Biochemist: How does a small helical protein grip a patch that mixes charged side chains, exposed loop backbone and a few hydrophobic groups? The target is CcmG (DsbE) from Hyphomicrobiales, a thiol:disulfide interchange protein of cytochrome c biogenesis.

Target: MPWRVLAPVAAVFAWFAAEGLAAAELAPWPERTAPSLVLDRLDGPAVDLATLGDRPVIVHFFATWCAPCIEEMASLDALAAQLGAGATILAVDVGEVDARVRNFFRQRPVRFPILLDRDRAAMKRWQVEGLPTSFLLGRDLRPLSRVMEPLDWTSPSVLAALEAAIGDGPDAKPDATKTNTSRRGSAP

Starting minibinder: MDFRRLVDEEMIKHLKRQYEAAESEEDLRIIFNNFVDRLESEKGVELEGDEEENFELFKEFLRKLAQ

The predicted pose of the binder on its target:
């Protein structure tokens, strides 16, 4: 009889452990098509996501009052430097006045565009329920993954997922002899 | 309406920063509409009473925060 009581406790512990040990990671985003995104850019022309299907896109929702969003920003900026032209990062500021956002980024420049979701309409269309939230789109804007918590964007598992998305598509690396050249070229 | 009861310290800092940056009545309406939306989505709170009256009271609340 005592061992039967342990089974309920184990179930509660497993639920608790799963919740407490759930690492933030890109998870499957089970949609066939991405929602629209047409927003003003803080410094530059407006952005229409529909025009950006030639490479993977990260759509990152944040706000300047969101402490975990701001803590994450450095790794997202480091990722932008590492990816270069391999992917596009769109950071969407939600529900703030333009001058506040402009002042914030003047002091904290980043390598990616800041888009202005002034009325939170894009946040709602993308079903963002909390901040930060990020979406990974492949080529042709194909939904791949999402994460509803902050990431270290430079972690090996995140980088592997992004590099896989960059390589995804019809012959995305037909000239992938660079790996072999790199091995031979390492003999100076 | 006592907006101070509806906000925590983080929200107060946020509202002060938005108000300090606001350049127009339209900006103040944006701050208000987003405040109302956050109350509903994050706290499950819906403001009672007339929207325009609440907006006028909210603007006065912002002015007091900025003092």
């Amino acid at each position: 009889m005592p061992w039967r009581v342990l089974a309920p406790v184990a179930a509660v512990f497993a639920w608790f452990a799963a919740e407490g040990l759930a690492a933030a990671e890109l998870a499957p985003w089970p949609e066939r098509t991405a929602p629209s995104l047409v927003l003003d850019r803080l410094d530059g022309p407006a952005v229409d996501l529909a025009t950006l299907g030639d490479r993977p896109v990260i759509v990152h929702f944040f706000a300047t009052w969101c402490a975990p969003c701001i803590e994450e920003m450095a790794s997202l900026d480091a990722l932008a430097a590492q990816l270069g032209a391999g992917a596009t990062i769109l950071a969407v500021d939600v529900g703030e006045v333009d001058a506040r956002v402009r002042n914030f980024f003047r002091q904290r420049p980043v390598r990616f565009p800041i888009l202005l979701d002034r009325d939170r309409a894009a946040m709602k269309r993308w079903q963002v329920e909390g901040l930060p939230t990020s979406f990974l789109l492949g080529r042709d804007l194909r939904p791949l993954s999402r994460v509803m918590e902050p990431l270290d964007w430079t972690s090996p598992s995140v980088l592997a997922a992004l590099e896989a998305a960059i390589g995804d598509g019809p012959d995305a690396k037909p000239d992938a002899t660079k790996t072999n050249t790199s091995r031979r070229g390492s003999a100076p | 309406m006592d907006f101070r009861r509806l906000v925590d310290e983080e929200m107060i800092k946020h509202l002060k920063r938005q108000y300090e940056a606001a350049e127009s009545e339209e900006d103040l309406r944006i701050i208000f509409n987003n405040f109302v939306d956050r109350l509903e989505s994050e706290k499950g709170v819906e403001l009672e009473g007339d929207e325009e009256e609440n907006f006028e009271l909210f603007k006065e609340f912002l002015r007091k925060l900025a003092q």

Structural biologist: All the structures and binding outcomes here are computational estimates, and none has been measured.

Biochemist: What does K13E do in the binder's first helix?

Structural biologist: Predicted affinity is higher, and this variant becomes the parent sequence. Neither side chain steadily touches the target, so the contacts leave the gain unexplained.

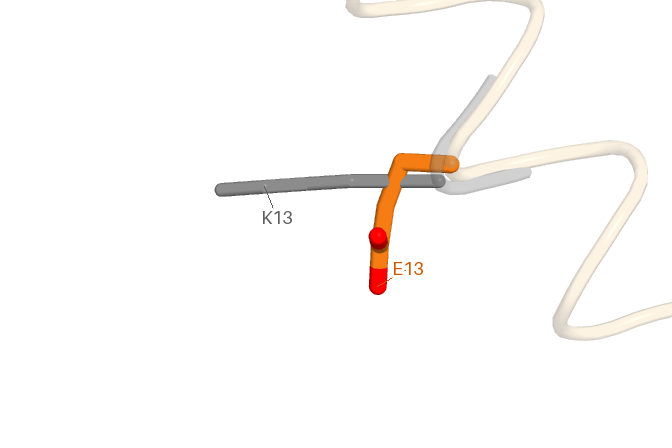
K13E, with the old side chain gray and the new orange; target residues, blue in close-ups, are too distant to appear. Each close-up shows one of several predicted models, with close polar atoms joined by dashes; some don't hold up in repeat predictions, and the text doesn't count them.

Biochemist: And I30L, in the second helix?

Structural biologist: The modelled interface deteriorates sharply, so I30 stays. Isoleucine rests against target V97, whereas leucine only grazes target W65 and V94. The binder shifts, and its N34 loses its packing against target G95.

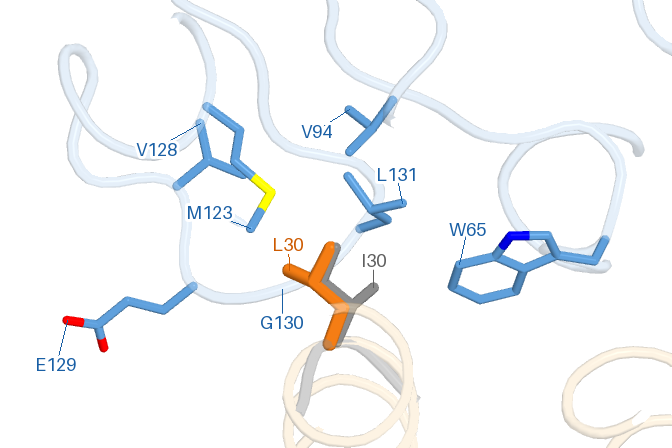
I30L near target W65 and V94, with the old binder overlaid on the new pose.

Biochemist: What about I30L together with R17L?

Structural biologist: That pair outperforms the parent sequence in silico, and both edits are kept. In helix 1, L17 still lies against target R100, without placing a positive charge beside it. Binder L30 now meets target V97, R118 and D119. Since I30L alone does poorly, R17L makes the difference in this background, plausibly by relieving repulsion.

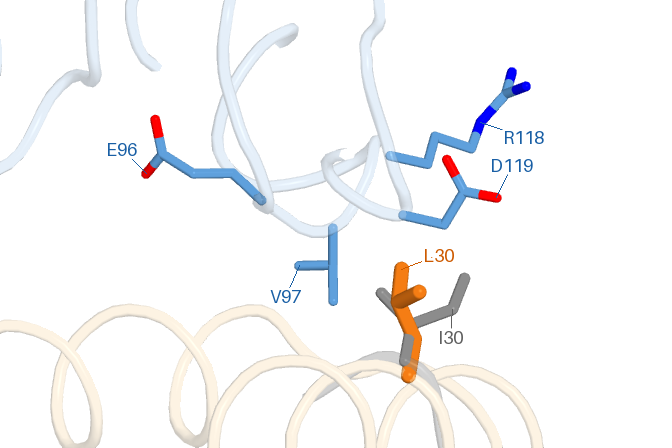
I30L among target E96, V97, R118 and D119.

Biochemist: How does Q18K fare in helix 1?

Structural biologist: Predicted affinity is far lower. Glutamine hydrogen-bonds to target E96 and the backbone of V97, while the lysine variant has no reliable placement. Lysine cannot accept hydrogen bonds as an amide does, and target R100 may repel it.

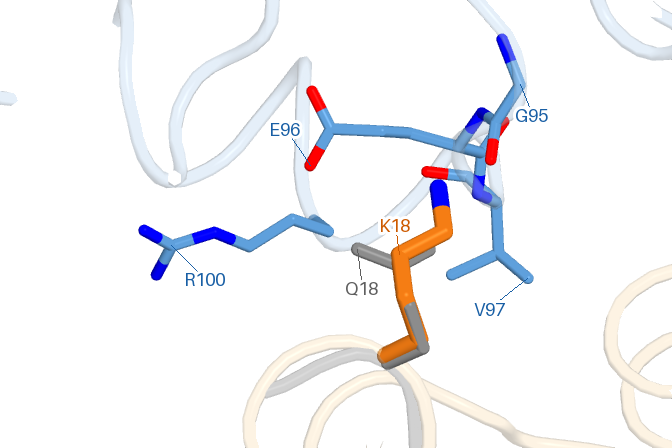
Q18K overlaid on the earlier pose, near target E96, V97 and R100.

Biochemist: Suppose L17R comes with N34L?

Structural biologist: Together they are predicted to destabilize the complex severely. In helix 2, N34 hydrogen-bonds to the target backbone at G95 and R118, which leucine's side chain cannot do. Arginine also restores the charge that sat beside target R100. No convincing pose emerges, and the two effects cannot be separated.

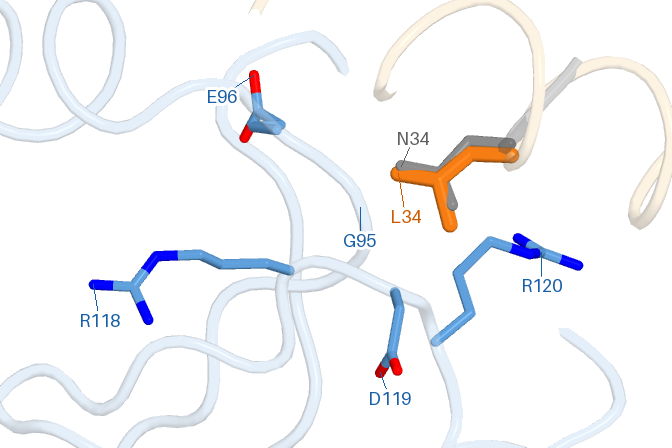
N34L overlaid on the earlier pose, near target G95, R118 and R120.

Biochemist: What happens with D37G?

Structural biologist: It underperforms badly in silico. This helix 2 aspartate forms salt bridges with target R120 and K124, and glycine makes no lasting contact. Losing both bridges probably matters, and glycine may also loosen the helix.

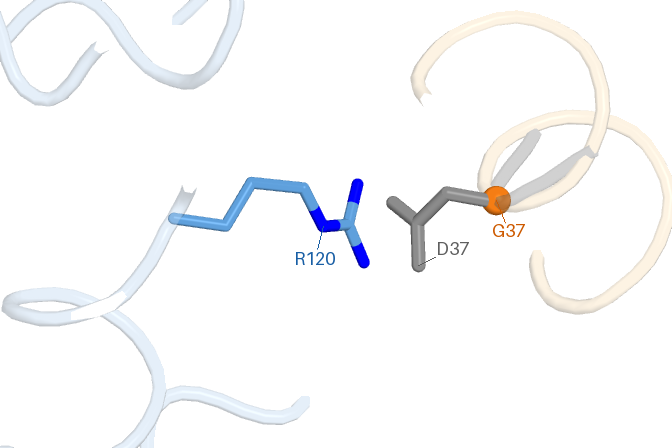
D37G near target R120, with the old binder overlaid on the new pose.

Biochemist: And H14N with Q18E, both in helix 1?

Structural biologist: The modelled interface deteriorates greatly. Binder N14 still touches target W65, but trades histidine's hydrogen bond there for one to target R100. Binder E18 gains a salt bridge to that arginine, but faces target E96 with a like charge instead of a hydrogen bond. The new contacts apparently fail to compensate.

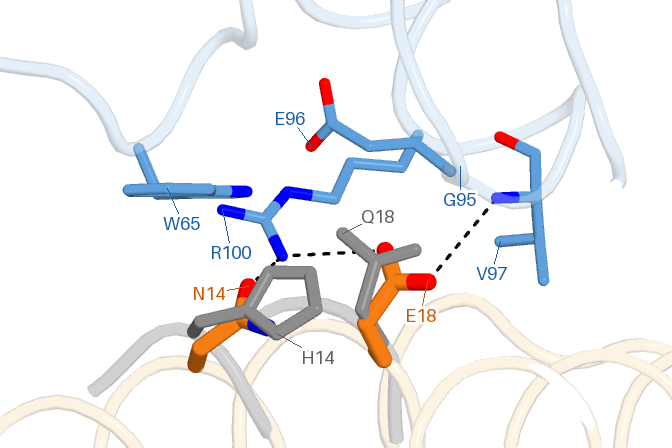
H14N and Q18E near target W65, E96, V97 and R100.

Biochemist: What does Q18E do alone?

Structural biologist: Predicted affinity is essentially unchanged, and the parent sequence keeps Q18. Glutamate preserves the hydrogen bond to the target's V97 backbone, perhaps enough to tolerate neighbouring E96. That points to H14N as the damaging edit in the previous pair.

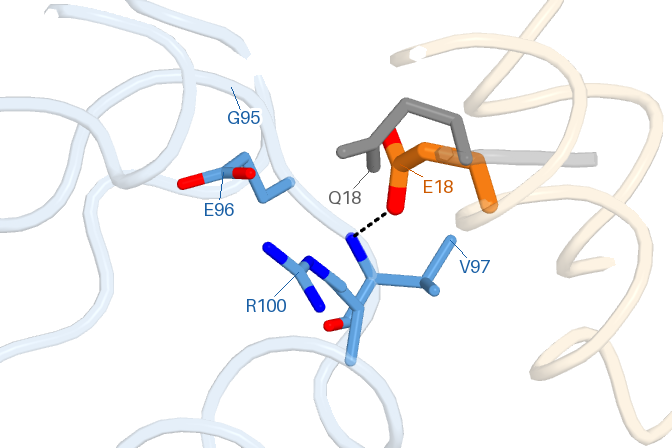
Q18E beside target G95, E96, V97 and R100.

Biochemist: How about N34M?

Structural biologist: It is predicted to destabilize the complex strongly. Methionine lies against target G95 and R120, but the hydrogen bonds to the G95 and R118 backbone disappear. Packing seems a poor substitute for an amide that satisfies those polar groups.

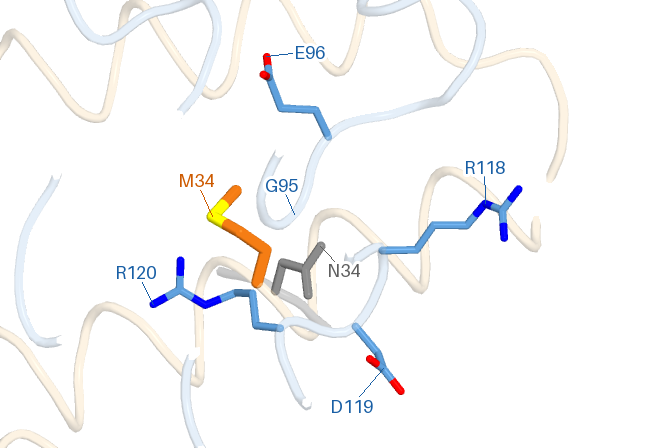
N34M among target G95, R118, D119 and R120.

Biochemist: And E10D, in helix 1?

Structural biologist: The modelled interface holds about level, and E10 stays. Glutamate touches target W65, while the shorter aspartate has no steady partner, so that contact appears dispensable.

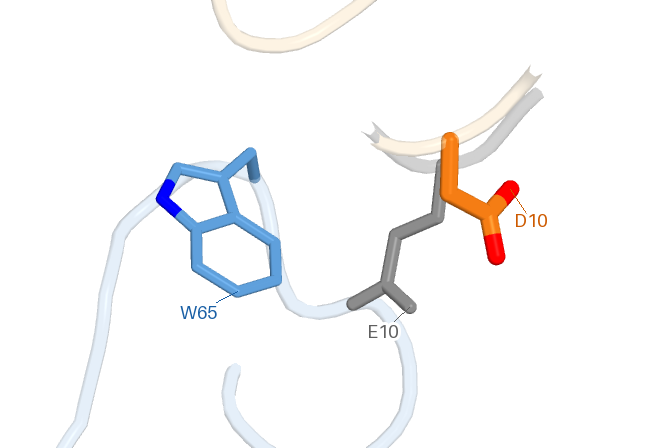
E10D beside target W65.

Biochemist: What comes of L30P?

Structural biologist: Much lower predicted affinity. Leucine nestles against target V97, R118 and D119, whereas the proline variant cannot be placed with confidence. Proline offers less reach and lacks a backbone NH, so it probably disturbs both the packing and helix 2.

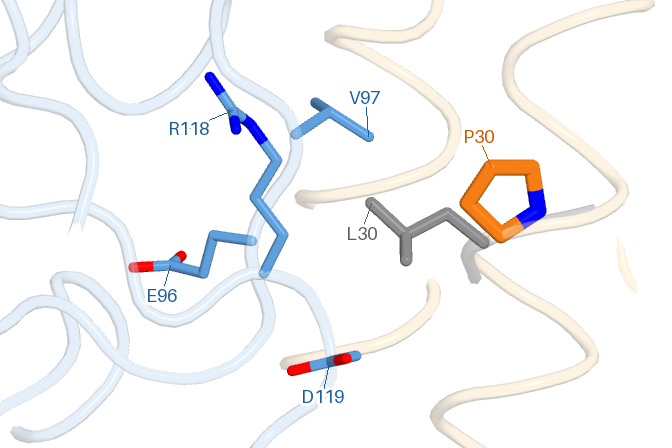
L30P near target V97, R118 and D119.

Biochemist: What about Q18R?

Structural biologist: This variant underperforms heavily in silico. Glutamine's hydrogen bonds to target E96 and V97 give way to an uncertain pose. As with lysine, a long cation seems ill suited beside target R100, despite the nearby acid.

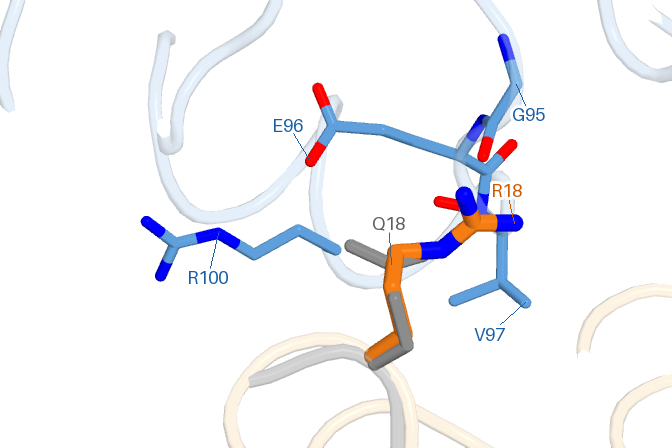
Q18R overlaid on the earlier pose, near target E96, V97 and R100.

Biochemist: And Q18L combined with A21W?

Structural biologist: The modelled interface deteriorates drastically, leaving no dependable pose. Leucine removes glutamine's hydrogen-bonding group, and tryptophan may crowd the spot where helix 1's small A21 meets target A99 and R100. Either edit, or both, could be responsible.

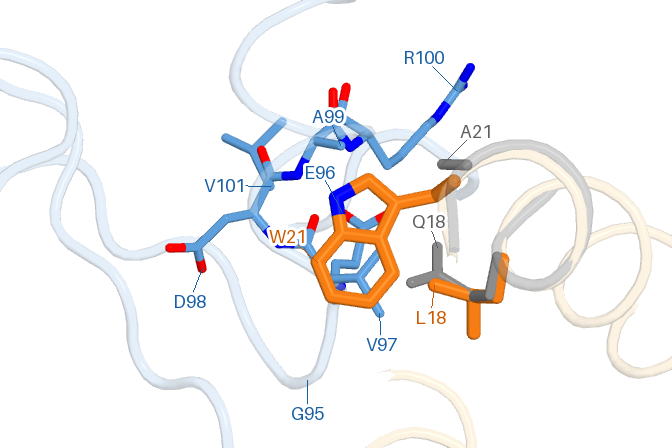
Q18L and A21W overlaid on the earlier pose, near target E96, V97, A99 and R100.

Biochemist: What does E42Q do in helix 2?

Structural biologist: It roughly matches the parent sequence in silico and is not adopted. Glutamate only brushes target R120, and glutamine has no consistent contact, so little seems to be at stake.

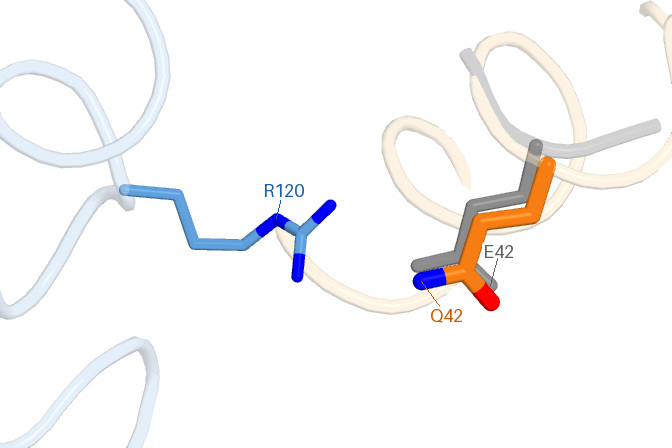
E42Q near target R120.

Biochemist: How do I31F and D37Y fare together?

Structural biologist: Predicted affinity is far lower, and the binder's position becomes uncertain. Tyrosine removes the charge that pairs with target R120 and K124, while phenylalanine adds bulk where isoleucine meets target V97. D37G suggests the lost charge could suffice, but I31F is not isolated here.

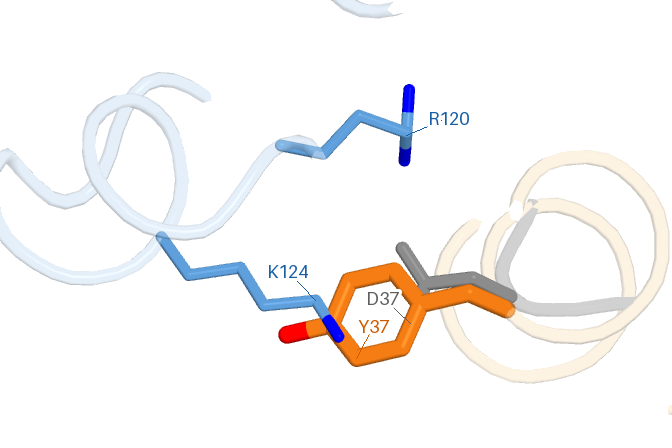
D37Y overlaid on the earlier pose, beside target R120 and K124.

Biochemist: And N34K?

Structural biologist: Lysine is predicted to destabilize the complex greatly, with no trustworthy pose. It probably cannot reproduce asparagine's hydrogen bonds to the target backbone at G95 and R118, and would bring positive charge toward target R120.

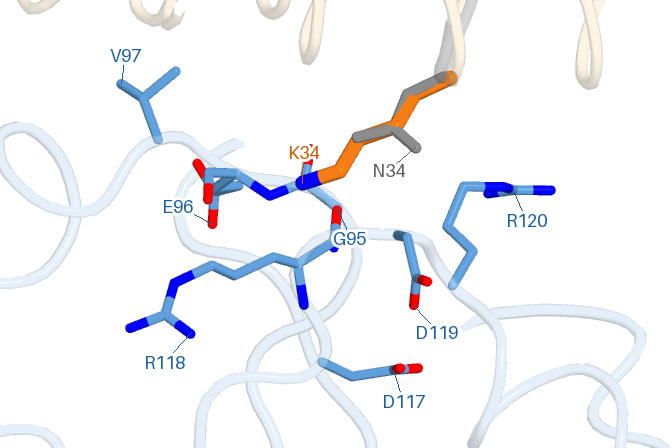
N34K overlaid on the earlier pose, near target G95, R118 and R120.

Biochemist: What about E10D with H14R?

Structural biologist: The pair underperforms by a wide margin in silico. Both original residues touch target W65, histidine also through a hydrogen bond, and the variant finds no settled placement. Since E10D alone is neutral, H14R is the likely cause, perhaps because arginine cannot mimic the compact ring.

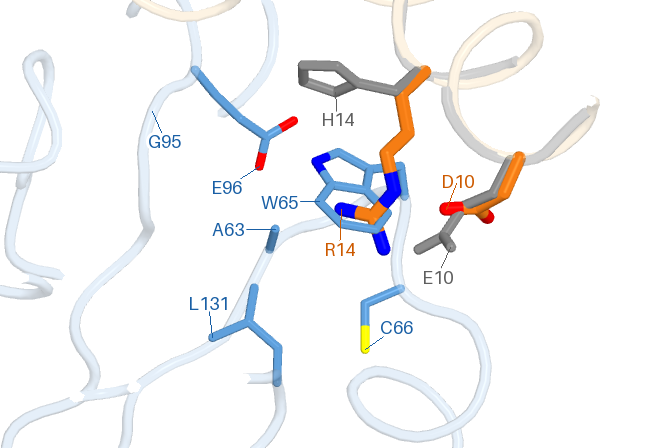
E10D and H14R overlaid on the earlier pose, near target W65, G95 and E96.

Biochemist: And Q18N?

Structural biologist: The modelled interface improves, and the edit is kept. Asparagine retains the hydrogen bonds to target E96 and the V97 backbone, and adds packing against target V97 and R100. Binder H14 also gains a hydrogen bond to the target's G95 backbone. The shorter amide may let helix 1 sit closer.

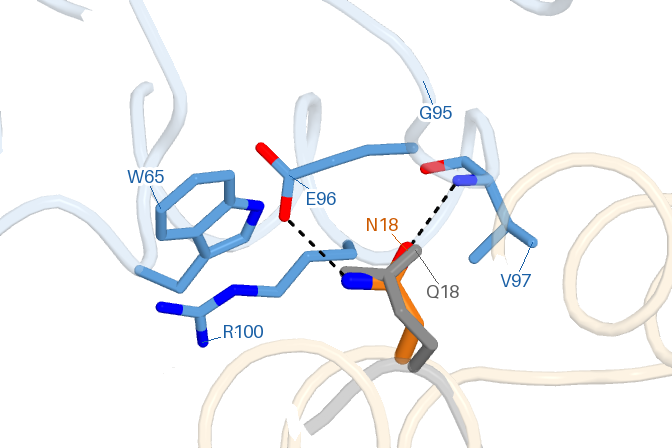
Q18N among target W65, G95, E96, V97 and R100.

Biochemist: Which design comes out best overall?

Structural biologist: The one carrying K13E, R17L, Q18N and I30L. It far outperforms the start in silico, and its interface is confidently predicted.

Its sequence: MDFRRLVDEEMIEHLKLNYEAAESEEDLRLIFNNFVDRLESEKGVELEGDEEENFELFKEFLRKLAQ

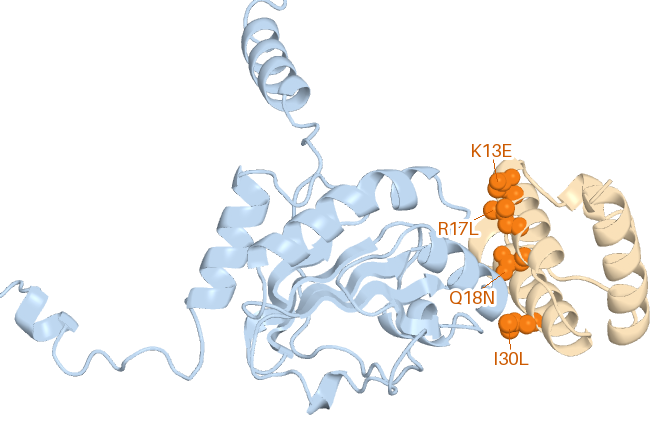
The final complex, with the target pale blue, the binder pale orange and side chains that differ from the start as orange spheres.

Biochemist: So what does this target want from a binder?

Structural biologist: The predictions favor compact polar groups matched to its loops. Binder N34 hydrogen-bonds to the target backbone at G95 and R118, binder N18 to target E96 and the V97 backbone, and binder H14 to target W65 and the G95 backbone. They also favor an acid at binder position 37, pairing with target R120 and K124.

Around these sit modest hydrophobic side chains: binder L17 against target W65 and R100, binder A21 against target A99 and R100, and binder L30 and I31 against target V97. Leucine at 30 is supported only alongside L17. Binder positions 10 and 42 tolerate conservative edits, although E42 forms a salt bridge with target R120 in the final model.

The predictions argue against lysine or arginine at binder position 18, arginine at 17 alongside L30, proline at 30, and giving up H14, N34 or D37. Large aromatics at 21 and 31 remain suspect, but appear only with other potentially harmful edits.